Researcher: The target is the gammaproteobacterial SlyX protein: MGDVAALEAQIAFVEDAVQTLDDALAAQQQHILRLERQIDRLQQQLKDQGARIDEVAAESGEPPPPHY

The starting design is an 86-residue minibinder: RERVISLRRQLEAPRAELKGPVKDRLDNLQARLAELAQMDGTDGNTREIASLTAQVDALDRQRQAMLAEIQALLDRLARMMAVIDA

Here is the predicted structure of the unmutated complex.
């Protein structure tokens, strides 16, 4: 059995593993992006609920200055 | 050998990304979810926040597993370099 063949097989294994890691990292970054967007939407939903509560409440507590 | 050196270099970028920026983004998501949990006014939102928190935790475990795999590959590459140098 040649040491060269064993080394070539190990290199091919590592090359494949690196590609798999690159794909996994990209997928993880995409999943993080989706979670960021979901949390953004939830945060906006809760902000909208807060605006309705302010309208019902007799007072104007200190509203954060939203950009418009 | 150039291929082994190239593979070690190729692993440095994902390693750095996972140790720094990816970790920072996951920590930020966790902090935002904790803040939203204090603001939550419905059972539906509570359940969604719990689901998102579990997903962030799972991504962090995946990040750690990927770092461990990268280290194992680097160790293998180091052994290969020793064989080549012999």
């Amino acid at each position: 059995m040649g040491d060269v063949a064993a080394l070539e097989a190990q290199i091919a294994f590592v090359e494949d593993a690196v590609q798999t890691l690159d794909d996994a990292l990209a997928a993880q970054q995409q999943h993080i992006l989706r979670l960021e967007r979901q949390i953004d939407r939830l945060q906006q939903q809760l902000k909208d609920q807060g605006a309705r509560i302010d309208e019902v409440a007799a007072e104007s507590g200190e509203p954060p200055p939203p950009h418009y | 050998r150039e291929r082994v050196i190239s593979l070690r270099r190729q692993l440095e970028a994902p390693r750095a990304e996972l140790k720094g920026p990816v970790k920072d983004r996951l920590d930020n998501l966790q902090a935002r979810l904790a803040e939203l949990a204090q603001m939550d006014g419905t059972d539906g939102n509570t359940r969604e926040i719990a689901s998102l928190t579990a997903q962030v935790d799972a991504l962090d475990r995946q990040r750690q597993a990927m770092l461990a795999e990268i280290q194992a590959l680097l160790d293998r590459l180091a052994r290969m370099m020793a064989v080549i140098d012999a």

Where do they meet?

Modeller: Two binder helices lie along a hydrophobic stripe on the helical target, from its Leu7 to its Leu46. Alongside, binder arginines pair with target Glu15, Glu36 and Asp40. All structures and binding outcomes here are computed predictions, not measurements.

Researcher: Is the binder change P14M+L52Y+L77W neutral for binding?

Modeller: No, it's predicted to be beneficial, and becomes the parent sequence. Where proline only grazes the target, Met14 packs against its Leu21, Asp22 and Leu25. Tyr52 keeps target Gln38 and adds Leu35 and Ile39, while Trp77 loses target Val14. Fuller coverage of the stripe probably helps, though no substitution can be credited alone.

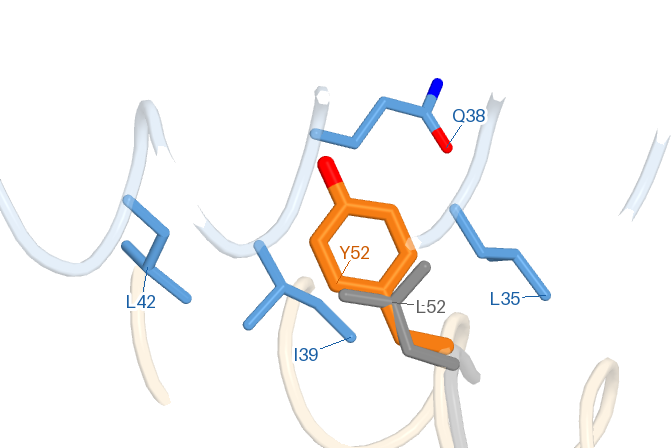
L52Y beside target Leu35, Gln38, Ile39 and Leu42, with the old side chain gray, the new orange and target residues blue. Each close-up shows one of several predicted models, with close polar atoms joined by dashes; the text counts only contacts that most of the models share.

Researcher: How would you categorise L11M+M66Y+I70L?

Modeller: Affinity-neutral in the prediction, so the parent stays. Met11 still meets target Val18, Tyr66 trades target Leu25 for Gln28, and Leu70 settles against target Leu21. The packing changes may cancel out.

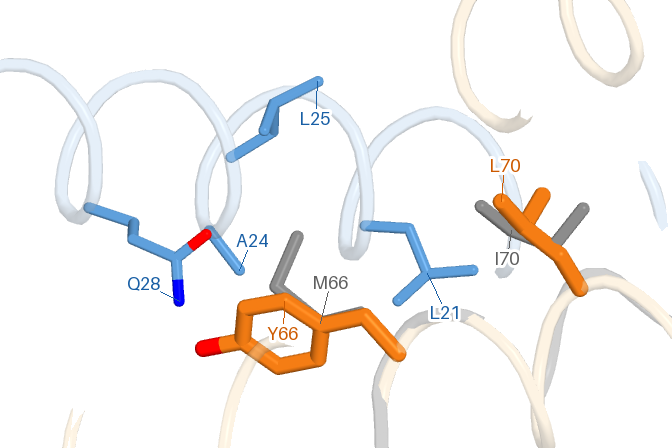
M66Y+I70L beside target Leu21, Ala24, Leu25 and Gln28.

Researcher: Does N45H+R63Y+M80R reduce affinity?

Modeller: Yes, it reduces predicted affinity. Binder Met80 covers target Leu7, Gln10, Ile11 and Val14; arginine keeps only Gln10. Putting a charge on that greasy patch may outweigh His45's new packing and hydrogen bond to target Gln49. Binder position 63 stays peripheral.

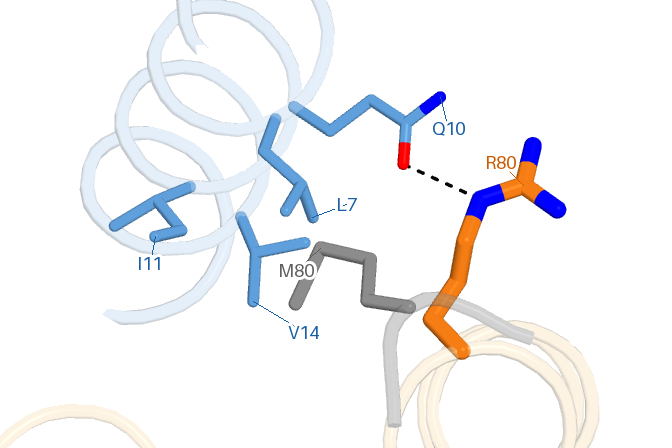
M80R beside target Leu7, Gln10, Ile11 and Val14.

Researcher: How would you classify the L11T+R63L+R76Q variant?

Modeller: Affinity-reducing, as modelled. The smaller, more polar Thr11 hardly reaches target Val18, and Gln76 loses arginine's contact with target Phe13. Thinner hydrophobic coverage is a plausible cause.

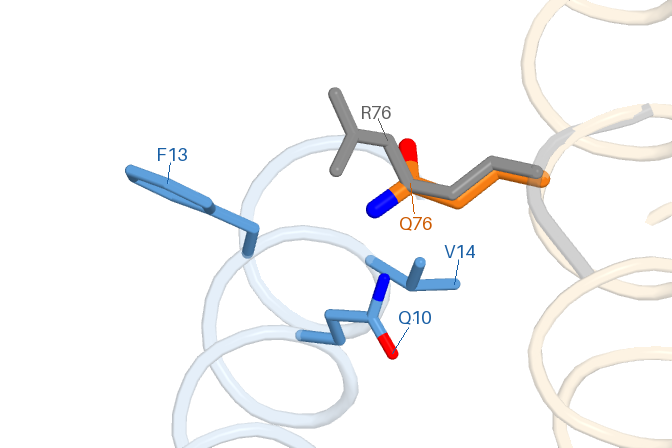
R76Q beside target Gln10, Phe13 and Val14.

Researcher: Is E17M+V22F+Q55I a neutral step?

Modeller: No, it's predicted to be detrimental. The binder loses hydrogen bonds from Glu17 to target Gln29 and from Gln55 to target His31. Phe22 adds packing from target Leu25 to Ile32, apparently too little to compensate.

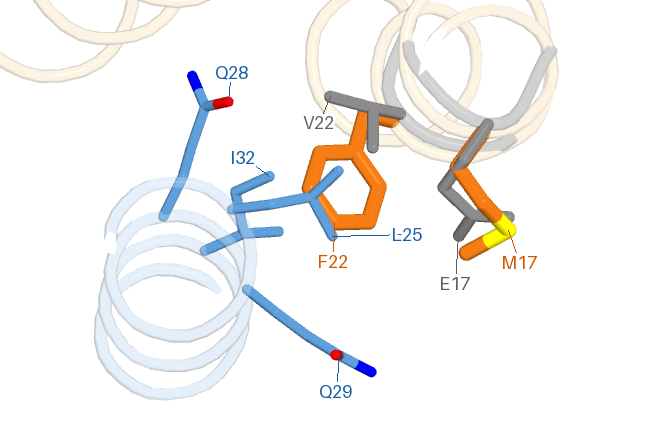
E17M+V22F beside target Leu25, Gln28, Gln29 and Ile32.

Researcher: Which category fits R3M+L33K+I49T?

Modeller: Affinity-reducing, by prediction. Met3 cannot keep arginine's salt bridge to target Glu15. Lys33 and Thr49 largely abandon target Ile39 and Leu42, which probably prefer nonpolar partners.

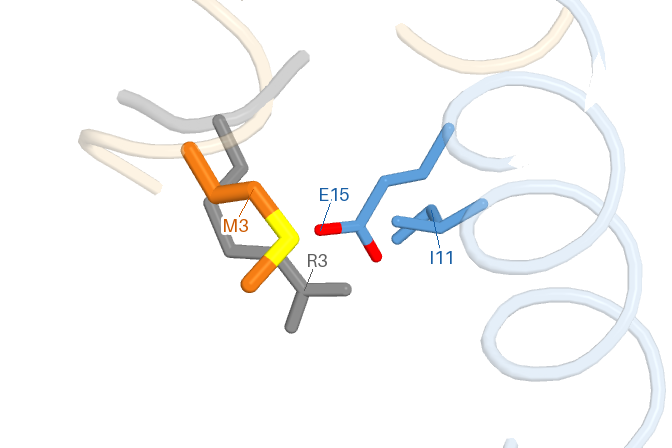
R3M beside target Ile11 and Glu15.

Researcher: Does R3S+L7Q+L36G lower affinity?

Modeller: Yes, predicted affinity falls sharply. In the parent, Arg3 pairs with target Glu15, Leu7 covers target Val14 and Val18, and Leu36 meets target Gln43. The variant cannot be placed reliably, so losing these contacts is only an inference. Glycine may also loosen the helix.

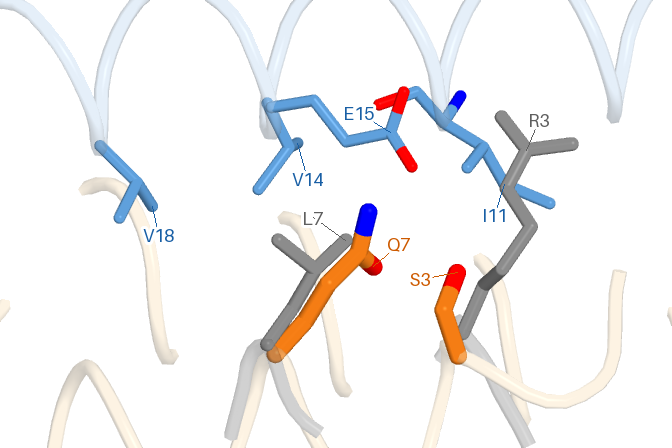
R3S+L7Q laid onto the parent's pose, beside target Ile11, Val14, Glu15 and Val18.

Researcher: Is E48K+V56A+L59F enhancing, reducing or neutral?

Modeller: Affinity-reducing in the model. Lys48 gives up glutamate's packing against target Leu42, while Ala56 stays marginal. Phe59 reaches target Ile32 and Leu35 but may crowd its neighbours: binder Tyr52 loses target Ile39, and binder Gln55 its hydrogen bond to target His31.

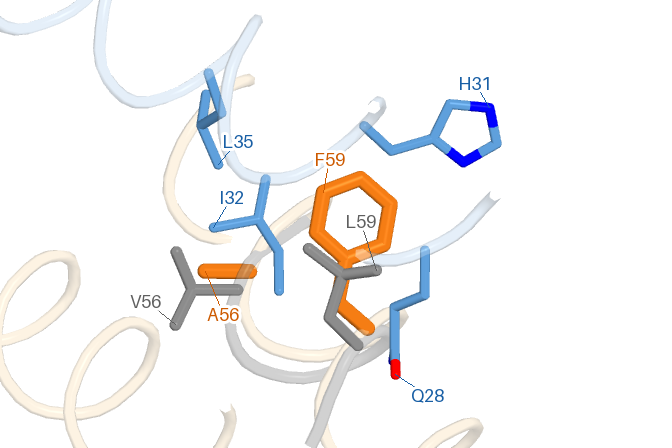
V56A+L59F beside target Gln28, His31, Ile32 and Leu35.

Researcher: Is V22W+L29R+E48D neutral as far as binding goes?

Modeller: No, it's predicted to be strongly detrimental. Arg29 gains a salt bridge to target Glu36 but loses Leu35, and Asp48 scarcely reaches target Leu42. Trp22 engages target Gln28 and Gln29, while binder Met14 and Glu17 come off target Leu25. Added bulk and charge may disrupt the central packing.

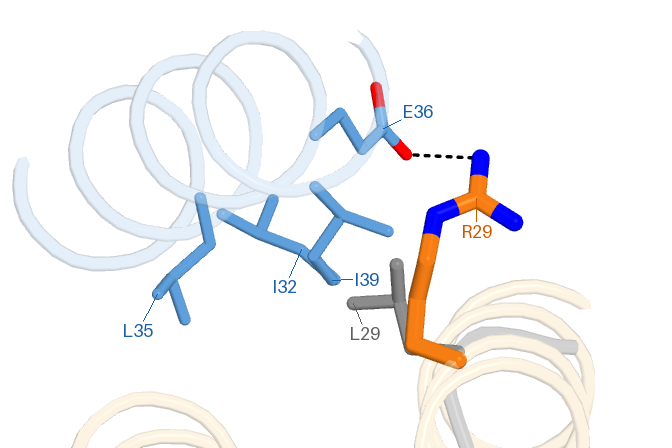
L29R beside target Ile32, Leu35, Glu36 and Ile39.

Researcher: How would you categorise V22T+N45Q+M80I?

Modeller: Affinity-enhancing, as predicted, and it becomes the parent sequence. Thr22, about valine's size, adds a hydrogen bond to target Gln29. Gln45 reaches further than asparagine, packing against target Leu42 and Leu46 and hydrogen-bonding to Gln49. Ile80 loses target Val14 but still covers Leu7, Gln10 and Ile11. The set seems to add polar contacts at little cost in packing.

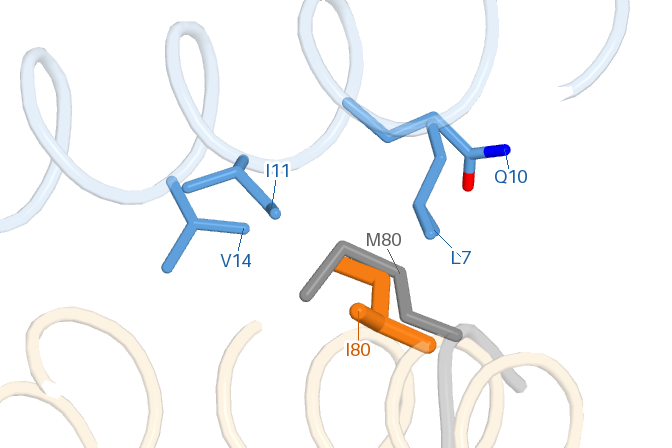
M80I beside target Leu7, Gln10, Ile11 and Val14.

Researcher: Does R3H+Q62N+E69Q reduce affinity?

Modeller: No, predicted affinity is about level, and the parent stays. His3 replaces the salt bridge to target Glu15 with a hydrogen bond, Asn62 still bonds to target Gln28, and Gln69 still rests on target Leu21. Keeping the same partners probably explains the tolerance.

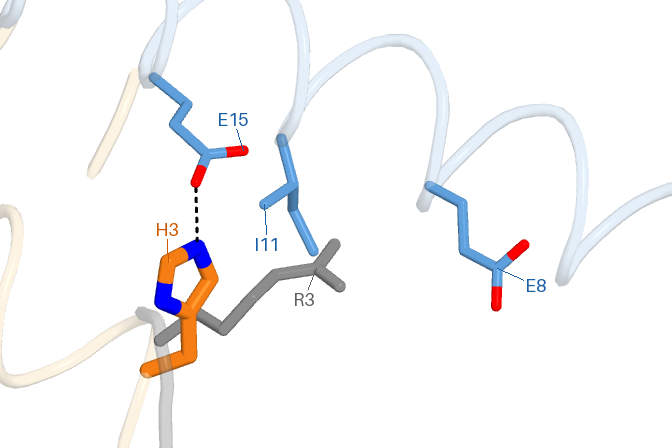
R3H beside target Glu8, Ile11 and Glu15.

Researcher: How would you classify R32S+E69Q+L73F?

Modeller: Strongly affinity-reducing in the prediction. Ser32 loses arginine's salt bridge to target Asp40, its hydrogen bond to Gln43 and most contact with Ile39. Phe73 adds target Leu21, but binder Ile80 loses target Ile11. Since Gln69 again keeps its contact, the other two substitutions are likelier causes.

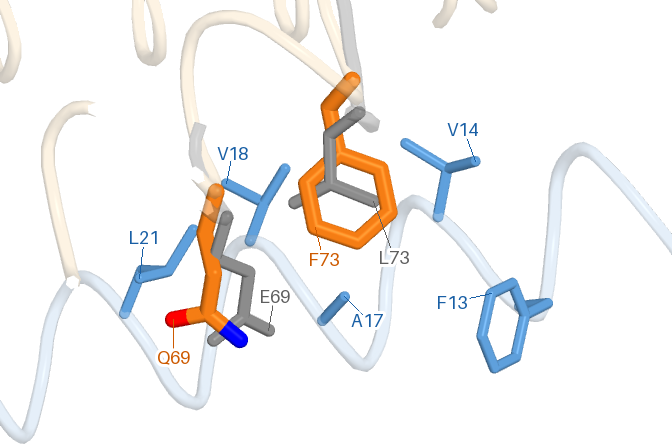
E69Q+L73F beside target Val14, Ala17 and Leu21.

Researcher: Is R3N+E17K+L59T a neutral change?

Modeller: No, it's predicted to be detrimental, and the binder sits differently. Asn3 meets target Glu8 instead of Glu15, Lys17 leaves target Leu25 to pair with Asp22, and Thr59 leaves target His31 for Leu21 and Leu25. The rearrangement obscures individual effects.

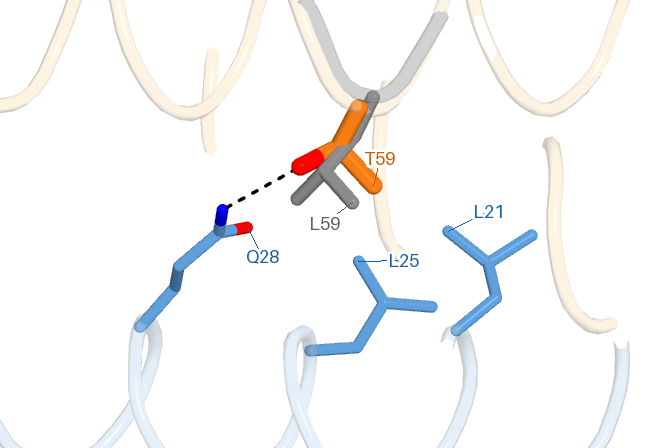
L59T beside target Leu21, Leu25 and Gln28, with the old binder laid onto the new pose.

Researcher: Which category fits R25I+G41F+L73W?

Modeller: Strongly affinity-reducing, as computed. Ile25 forfeits arginine's salt bridge to target Glu36, its hydrogen bond to Gln29 and most packing against Ile32. Phe41 reaches target Leu46, perhaps displacing binder Leu36 and Gln45, which both lose it. Trp73 adds target Phe13 without rescuing the set.

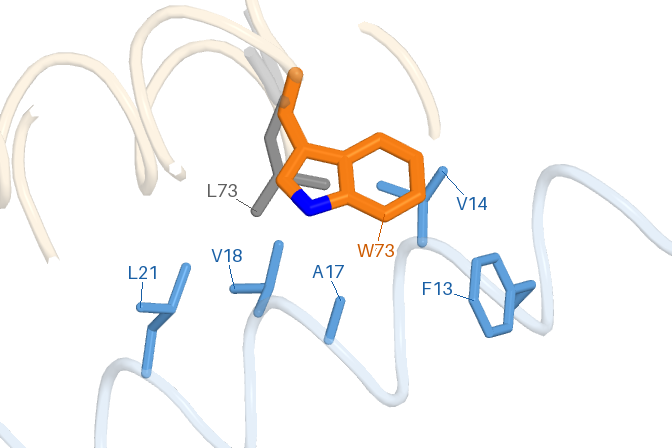
L73W beside target Phe13, Val14 and Ala17.

Researcher: Does L11I+R32T+L33F weaken binding?

Modeller: Yes, predicted binding weakens. Thr32 keeps target Ile39 but loses Asp40 and Gln43, again suggesting that arginine's polar tip matters. Ile11 retains target Val18. Phe33 adds target Leu35, while binder Ile49 and Tyr52 shed some packing.

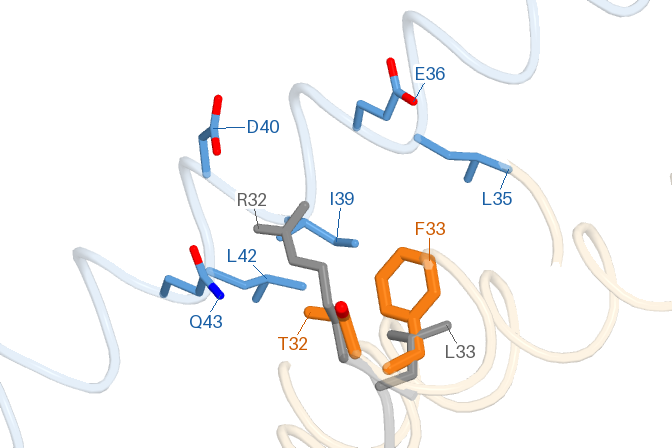
R32T+L33F beside target Leu35, Ile39, Asp40 and Gln43.

Researcher: Is E17D+R25Q+Y52P enhancing, reducing or neutral?

Modeller: Strongly affinity-reducing, by prediction. Binder Tyr52 spans target Leu35, Gln38, Ile39 and Leu42; proline keeps only Gln38 and probably distorts the helix. Gln25 loses the salt bridge to target Glu36, and the shorter Asp17 only brushes target Leu25.

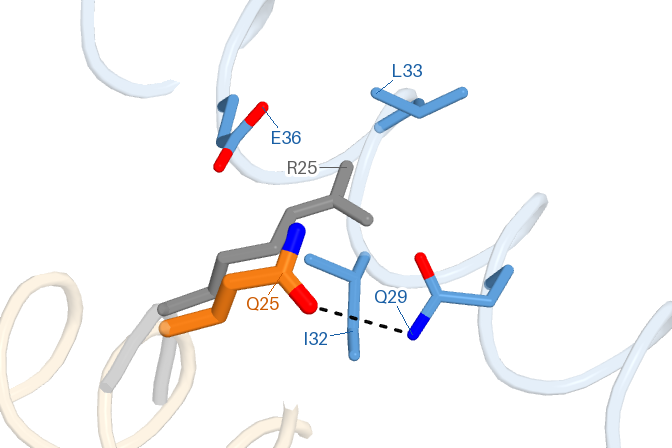
R25Q beside target Gln29, Ile32 and Glu36.

Researcher: Which design comes out best?

Modeller: The one carrying P14M+L52Y+L77W and V22T+N45Q+M80I. Its interface is confidently modelled, and it is predicted to bind far better than the start: RERVISLRRQLEAMRAELKGPTKDRLDNLQARLAELAQMDGTDGQTREIASYTAQVDALDRQRQAMLAEIQALLDRWARIMAVIDA

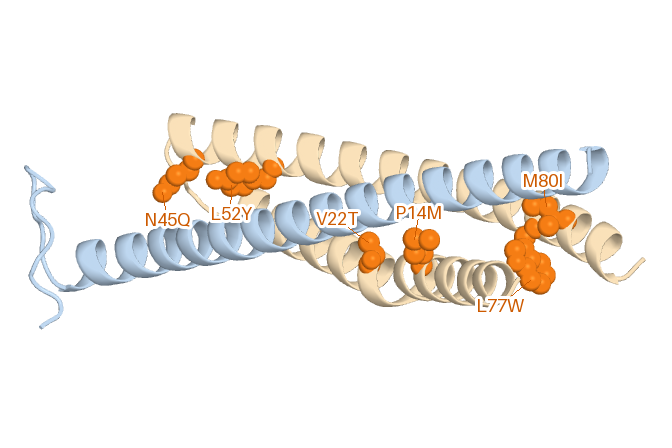
The final complex, with the target pale blue, the binder pale orange and side chains differing from the start as orange spheres.

Researcher: What does this target want from a binder?

Modeller: The predictions favor continuous nonpolar cover along the stripe. That means binder Ile80 over target Leu7 and Ile11, binder Leu7 and Leu11 at target Val18, and binder Met14 across target Leu21 and Leu25. Further along, binder Leu29, Leu33, Leu36, Ile49 and Tyr52 cover the stretch from target Leu35 to Leu46.

At the edges they favor polar side chains of the right reach: binder Arg25 and Arg32 for target Glu36 and Asp40, binder Thr22 and Gln45 for target Gln29 and Gln49, and arginine or histidine at binder position 3 for target Glu15.

They disfavor shortening Arg25 or Arg32, placing charge at binder positions 29, 33 or 80, large aromatics at 22 or 73, and introducing glycine or proline into the contact helices. Because the substitutions come in groups, each of these preferences remains an inference.